Mutating an antibody Fv against a GntR-type helix-turn-helix protein

The target was an HTH gntR-type domain-containing protein from Pseudomonadota.

Target sequence: MRNPQHALKIDIDRRQTLPIYLQICERFKAAIRAKHLKPGDRVPALRALATQLNTARGTVETAYDILVDEGYLQMRGAAGTFVSSSLPASVLNLAAPRVRECADVPRAEPALT

Starting design: VH: EVQLVESGGGLVQPGGSLRLSCAASEFIDGIQIESWVRQAPGKGLEWVSVILDDGEIYYADSVKGRFTISRDNSKNTLYLQMNSLRAEDTGVYYCARWVKPDKEYWGQGTLVTVSS VL: DIQMTQSPSSLSASVGDRVTITCQASQDISEFLNWYQQKPGKAPKLLIFDATSLHTGVPSRFSASGSGTDFTFTISSLQPEDIATYYCHQFRSYPLTFGQGTRLEIK

Predicted starting complex, target first:
Amino acid sequence: MRNPQHALKIDIDRRQTLPIYLQICERFKAAIRAKHLKPGDRVPALRALATQLNTARGTVETAYDILVDEGYLQMRGAAGTFVSSSLPASVLNLAAPRVRECADVPRAEPALT
Amino acid sequence: EVQLVESGGGLVQPGGSLRLSCAASEFIDGIQIESWVRQAPGKGLEWVSVILDDGEIYYADSVKGRFTISRDNSKNTLYLQMNSLRAEDTGVYYCARWVKPDKEYWGQGTLVTVSS
Amino acid sequence: DIQMTQSPSSLSASVGDRVTITCQASQDISEFLNWYQQKPGKAPKLLIFDATSLHTGVPSRFSASGSGTDFTFTISSLQPEDIATYYCHQFRSYPLTFGQGTRLEIK
Repeated sequence: MRNPQHALKIDIDRRQTLPIYLQICERFKAAIRAKHLKPGDRVPALRALATQLNTARGTVETAYDILVDEGYLQMRGAAGTFVSSSLPASVLNLAAPRVRECADVPRAEPALT
Repeated sequence: EVQLVESGGGLVQPGGSLRLSCAASEFIDGIQIESWVRQAPGKGLEWVSVILDDGEIYYADSVKGRFTISRDNSKNTLYLQMNSLRAEDTGVYYCARWVKPDKEYWGQGTLVTVSS
Repeated sequence: DIQMTQSPSSLSASVGDRVTITCQASQDISEFLNWYQQKPGKAPKLLIFDATSLHTGVPSRFSASGSGTDFTFTISSLQPEDIATYYCHQFRSYPLTFGQGTRLEIK
């Protein structure tokens, strides 16, 4: 009844060459654009989602870090991780799919400015 | 509206045990964090324990090794097993569920008195 | 562990007065702080979430500000129904902690 995975239908395709963490980013962005995830909604903890997807916790963490950096998610300390209350303008305008925003921003090395 | 109802409080001697229950009156949609907070008579609020959506558990230092939090999702119920009770554990015990930044539920509290 | 220190511990004020309560965290907690009101015999009630945001249905005389380590809670014009104990609560990290509370009374 309180299954943490049921509020979010995320799948990944291991046959694709796109890295799994970028697929996770795209699925979250799609869910937000489709309003299946709304501002203020809690998303699964890293370990819960990693178990659901049968992938490494670090892979999910990398995806969440990208989504936080891009303004889709907010980490709120011990309360967990949530869909941002201030979504990016491109999401609010519902422009054509913006796969490049997630796929073009790998977590491996953040830009210093 | 959803109601959280605590039960299982009462009078117990030092060294005794109690099991608190917190049942929700209806299903609460969404991922939530479930916790216990206590308040000694005339004192402030003290966080006791939490169980997260992934099953990770945290305890206040004052109760580690003596208290065990658990839940039964089929009964929509949160539990606190309290062992080796001490006088300083006396107080009102509230359960809480935190769903969204601006959406949380609290029970009415159940009184635990640890006294000879 | 993060300690939350509230000031004052108790306060008497007259109806219509401006009331200010402060809360200081021992470490940076960003905006991960809530303010609660508790009346005798009742569960705590959320007034302010995420340091500054007013919960639905809370009167506009309540407000709060701050981030990092220093937080302020204000009642702009005290009303008789505001007699309660007020708590700040950090949720930056475990263990979660409350301030010791501020008991507010009418003179």

Numbering is sequential along each chain, and residues without a VH or VL label belong to the target. All structures and binding outcomes were computational estimates, never measured.

In the starting design, VH lay along the target loop from Asp41 to Ala45, with VH Ile31 and VH Ile33 against Arg42. Salt bridges joined VH Lys100 to Asp41, VH Asp54 to helical Arg47, and VH Glu34 to Arg2. VL covered the strands and turn from Arg76 to Ala79, pairing VL Asp50 with Arg76 and hydrogen-bonding to the Ala78 backbone. Each mutant was built on, and compared with, the best design so far, called the working design.

1. VH Glu56→Pro with VH Arg97→Lys came out behind in the prediction. VH Glu56 in CDR-H2 had only grazed Arg47, while VH Arg97 in CDR-H3 had sat near the like-charged Arg2. The mutant could not be placed reliably, and those sparse contacts did not explain the setback.

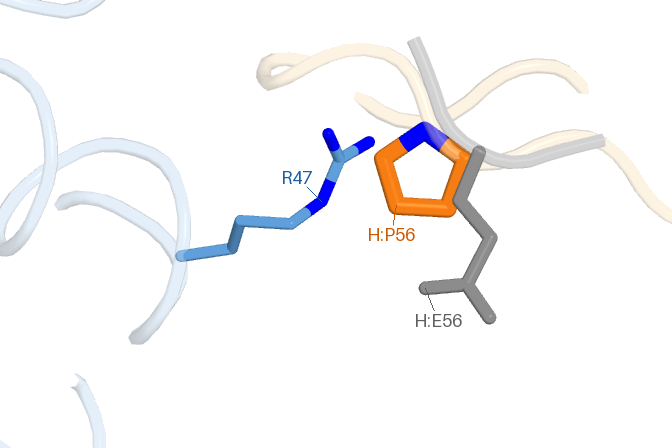
VH Glu56→Pro overlaid on the earlier pose near Arg47, with the old side chain gray, the new one orange and target residues blue. In every panel, a dashed line is a polar contact in that particular model; the text counts only contacts that most of the models share.

2. VL Glu31→Asp and VL Arg92→Lys together moved ahead in the prediction. In CDR-L1, VL Asp31 formed a salt bridge with Arg76, where glutamate had made no steady contact. VL Lys92 kept the backbone hydrogen bond to Ala78, while VH Pro101 and VL Phe91 stopped packing against Arg76. The shorter acid may have placed its charge better, though neither mutation was tested alone. Both entered the working design.

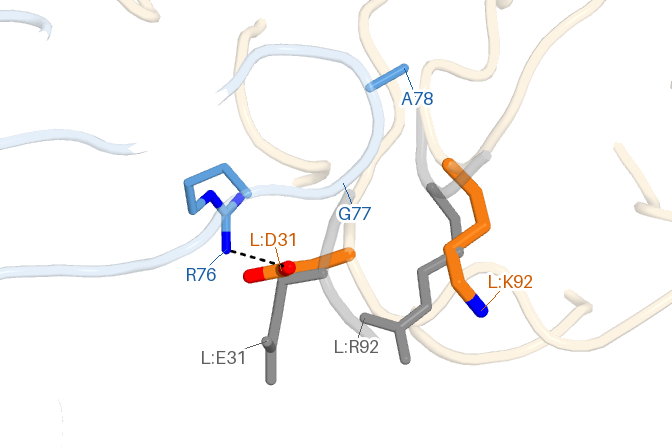
VL Glu31→Asp and VL Arg92→Lys beside Arg76, Gly77 and Ala78.

3. With VH Lys100→Arg, the prediction put the mutant ahead. Like lysine, this CDR-H3 arginine touched Gly40 and paired with Asp41, but it also hydrogen-bonded to the Pro39 backbone. Neighboring VH Pro101 gained contact with Gly40. The broad guanidinium group probably let one side chain serve two acceptors, and the mutation was kept.

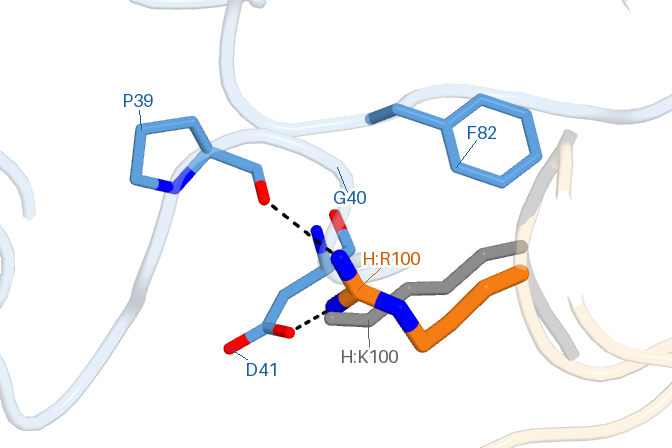
VH Lys100→Arg with Pro39, Gly40, Asp41 and Phe82.

4. Combining VH Glu34→Ser, VH Arg100→Lys, VL Asp31→Glu and VL Ser53→Asn left the mutant behind in the prediction. The first three respectively removed the Arg2 salt bridge, the Pro39 hydrogen bond and the new Arg76 salt bridge. VL position 53 made no steady contact either way. Some packing returned at Arg76 and appeared at Gln5, but apparently could not offset the polar losses.

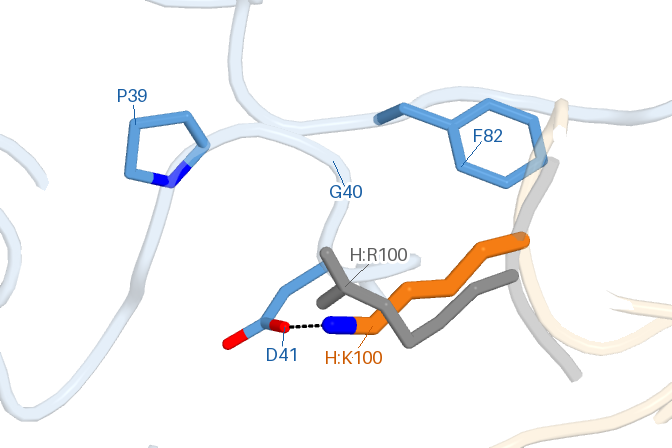
VH Arg100→Lys with Pro39, Gly40, Asp41 and Phe82.

5. VL Phe32→Asn fell far behind in the prediction. The CDR-L1 ring had rested against Arg76 and Gly77, and the mutant had no dependable pose. A small polar amide probably could not replace a flat face suited to covering arginine and the exposed backbone at glycine.

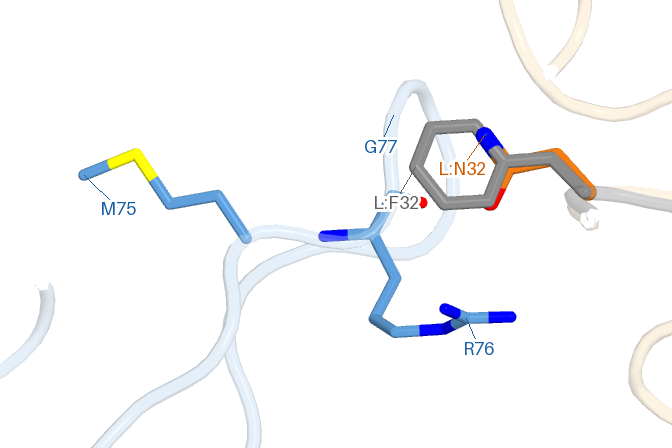
VL Phe32→Asn overlaid on the earlier pose near Met75, Arg76 and Gly77.

6. The mutant carrying VH Ile33→Gly, VH Glu34→Met, VH Arg100→Pro and VL Asp31→Glu came out far behind in the prediction. The original residues had supplied packing on Arg42 and Ala79 and salt bridges to Arg2, Asp41 and Arg76. With so much altered and no trustworthy pose, no single mutation could be blamed.

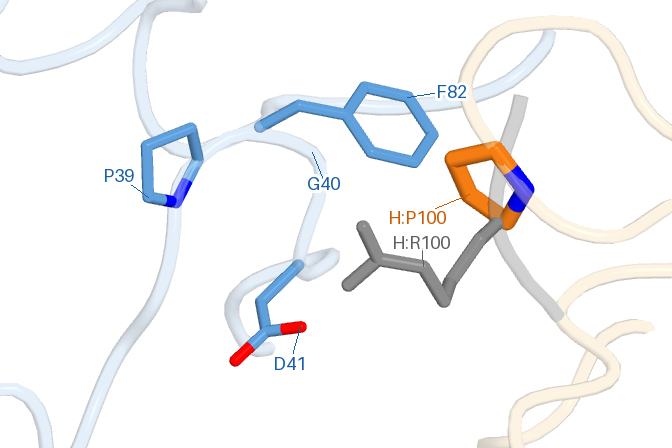
VH Arg100→Pro with Pro39, Gly40, Asp41 and Phe82.

7. For VH Asp53→Leu, the predicted result was far behind the working design. This CDR-H2 aspartate had hydrogen-bonded to the Ala45 backbone, which a leucine side chain cannot do. The mutant's placement was uncertain, but the position seemed to need a compact polar group.

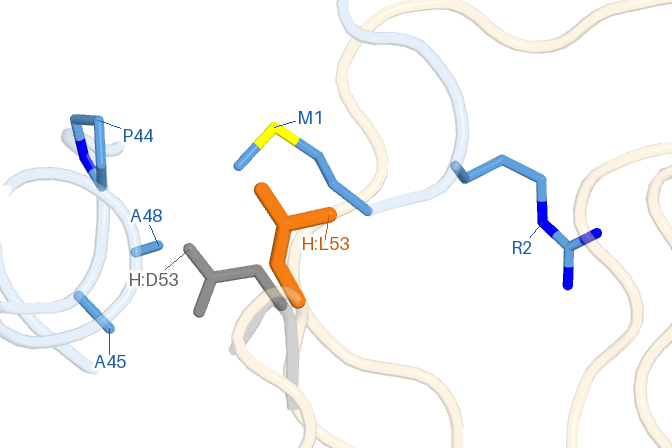
VH Asp53→Leu overlaid on the earlier pose near Pro44, Ala45 and Ala48.

8. VH Ile33→Pro landed far behind in the prediction and yielded no reliable pose. The CDR-H1 isoleucine had bridged Arg42 and Ala79, touching both main stretches of the site. Proline may have lacked that reach or distorted the loop.

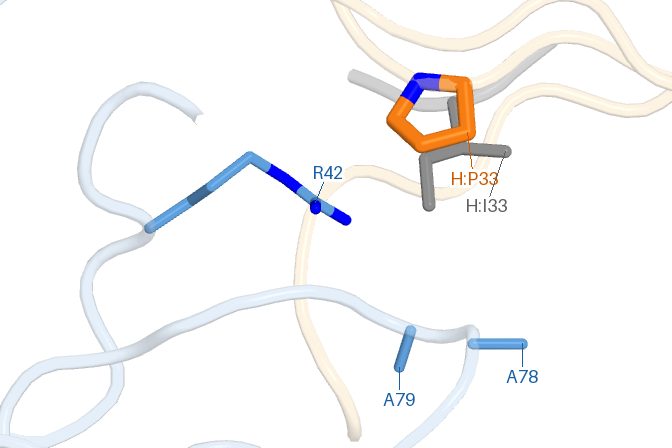
VH Ile33→Pro with Arg42, Ala78 and Ala79.

9. The prediction placed VL Phe91→Asp far behind. In CDR-L3, the phenylalanine had packed against Ala79 while its backbone bonded to Ala78. No convincing pose emerged for the mutant. Despite the nearby Arg76, this spot seemed to call for a large nonpolar surface more than another acid.

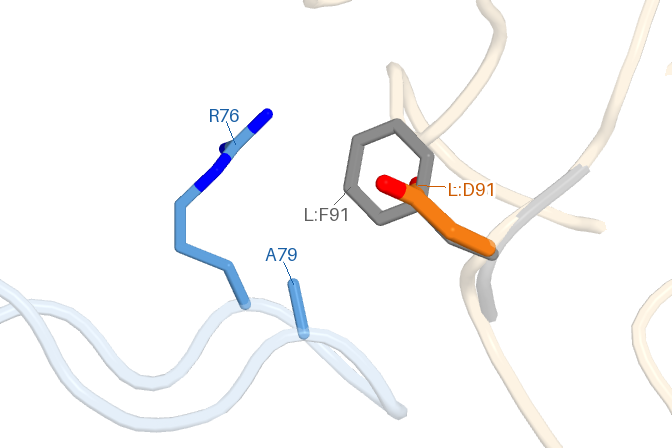
VL Phe91→Asp overlaid on the earlier pose near Arg76 and Ala79.

10. Pairing VH Ile31→Pro with VH Arg100→Ser put the mutant far behind in the prediction, with its position unresolved. VH Ile31 had packed along Arg42, Val43 and Pro44 and made a backbone hydrogen bond to Arg42. VH Arg100 had held Pro39 to Asp41. Losing its charge and reach was a plausible cause, although the two effects were not separated.

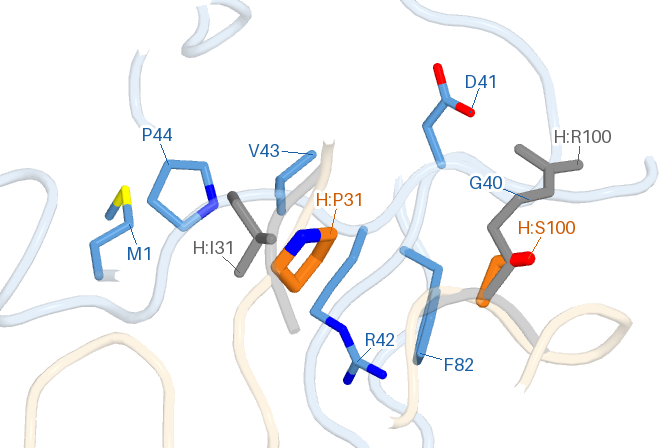
VH Ile31→Pro and VH Arg100→Ser overlaid on the earlier pose along Gly40 to Pro44.

11. VH Ile33→Arg, VH Glu34→Ser, VH Ile57→Thr and VL Lys92→Asp jointly came out far behind in the prediction. Previously, VH Ile33 had packed on Arg42 and Ala79, VH Glu34 had paired with Arg2, and VL Lys92 had bonded to Ala78 through its backbone. VH Ile57 had no steady contact. Placing arginine beside Arg42 may have caused repulsion, but there was no credible pose to check.

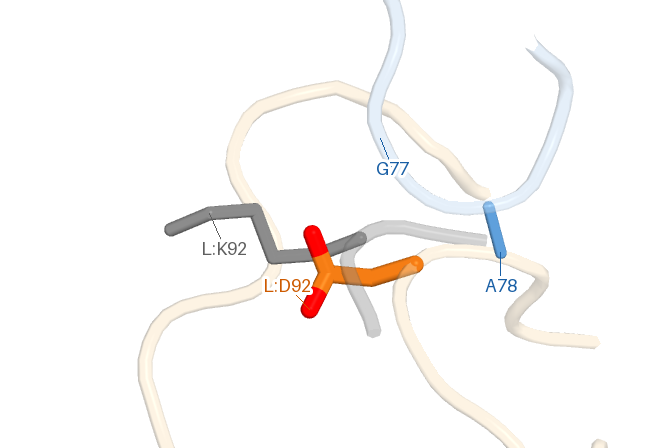
VL Lys92→Asp with Gly77 and Ala78.

12. With VH Ile28→Phe, VH Gln32→Asn, VL Phe91→Asn and VL Leu96→Val, the mutant trailed far behind in the prediction and lacked a settled pose. Of the replaced residues, only VL Phe91 had done more than brush the target. That made its packing on Ala79 the likeliest loss, without clearing the other mutations.

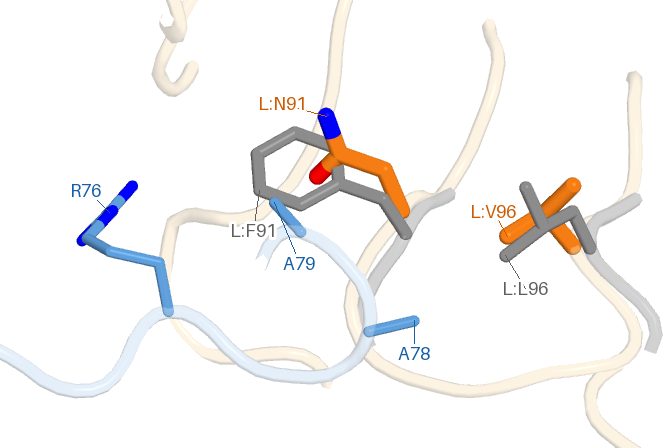
VL Phe91→Asn and VL Leu96→Val overlaid on the earlier pose near Arg76, Ala78 and Ala79.

13. VL Phe91→Ile plus VL Tyr94→Pro ended up far behind in the prediction. Both aromatics had engaged the Ala78 turn, with VL Tyr94 packing against it and hydrogen-bonding to its backbone. The mutant could not be positioned with confidence. Nonpolar replacements may have been insufficient without the rings and the tyrosine hydroxyl.

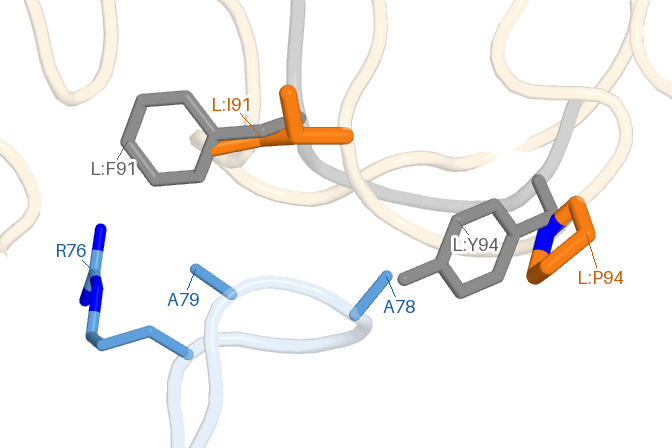
VL Phe91→Ile and VL Tyr94→Pro with Arg76, Ala78 and Ala79.

14. VH Pro101→Ile came out ahead in the prediction. Isoleucine kept proline's packing on Gly40 and Phe82, reached Arg76, and formed a backbone hydrogen bond with Gly40, plausibly through the amide hydrogen that proline lacks. These gains apparently outweighed losing the contact of VH Ile33 with Ala79 and the bond from VH Val99 to Arg42. The mutation joined the working design.

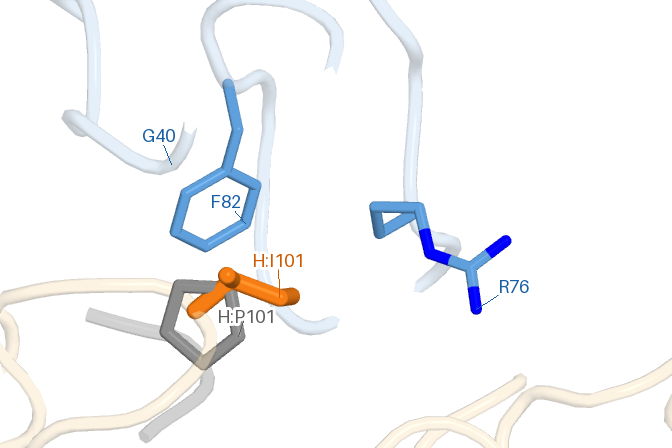
VH Pro101→Ile with Gly40, Arg76 and Phe82.

15. The combination of VH Ile31→Pro, VH Ile57→Thr, VH Trp98→Ala and VL His55→Asn pulled ahead in the prediction and was kept. VH Pro31 preserved the packing along Arg42 to Pro44, where isoleucine had by then lost its hydrogen bond. VH Ala98 retained its backbone bond to Arg42 but gave up Ala79, which VH Ile33 touched again. The other two positions made no steady contact. The contacts did not clearly explain the gain, but proline's acceptance here cast more suspicion on VH Arg100→Ser in mutant 10.

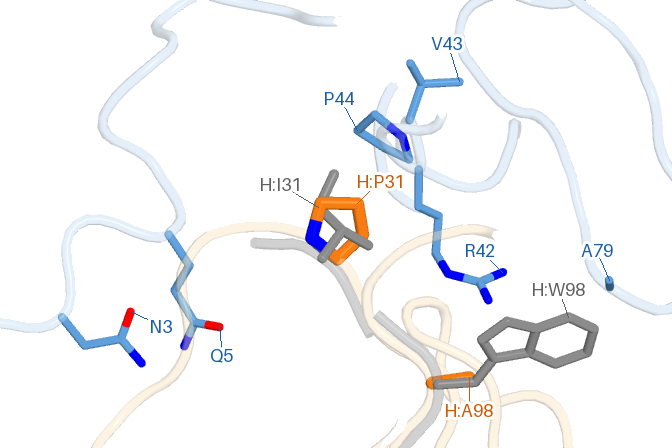
VH Ile31→Pro and VH Trp98→Ala with Arg42, Val43, Pro44 and Ala79.

Mutant 15 was the best overall, far ahead of the start in the prediction and with a confidently modelled interface. It carried the mutations from mutants 2, 3, 14 and 15.

Final design: VH: EVQLVESGGGLVQPGGSLRLSCAASEFIDGPQIESWVRQAPGKGLEWVSVILDDGETYYADSVKGRFTISRDNSKNTLYLQMNSLRAEDTGVYYCARAVRIDKEYWGQGTLVTVSS VL: DIQMTQSPSSLSASVGDRVTITCQASQDISDFLNWYQQKPGKAPKLLIFDATSLNTGVPSRFSASGSGTDFTFTISSLQPEDIATYYCHQFKSYPLTFGQGTRLEIK

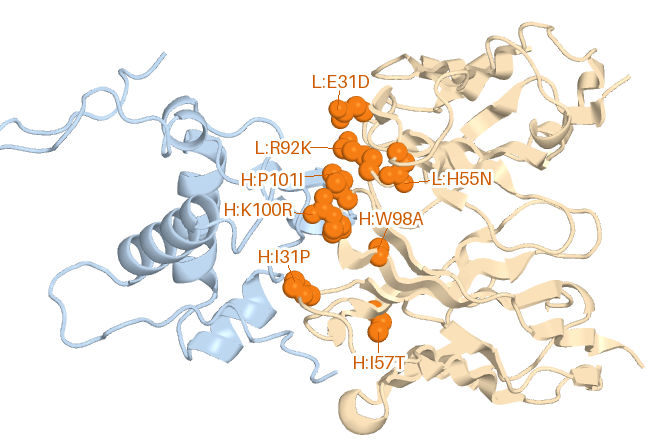
The final complex, with the target pale blue, the binder pale orange and side chains that differ from the start as orange spheres.

Along the target's Pro39 to Ala45 loop, the predictions favored arginine at VH 100 to reach both Asp41 and the Pro39 backbone, isoleucine at VH 101 for packing and a backbone bond to Gly40, and aspartate at VH 53. Nonpolar VH 31 and VH Ile33 covered Arg42, while VH 98 could be as small as alanine.

Around Arg76 to Ala79, they favored aromatics at VL 32, VL 91 and probably VL 94, with hydrogen bonds to the Ala78 backbone. Aspartates at VL 31 and VL 50 matched Arg76, as VH Asp54 matched Arg47. The clearest things to avoid were small polar replacements for VL Phe32 or VL Phe91, leucine at VH 53 and proline at VH 33.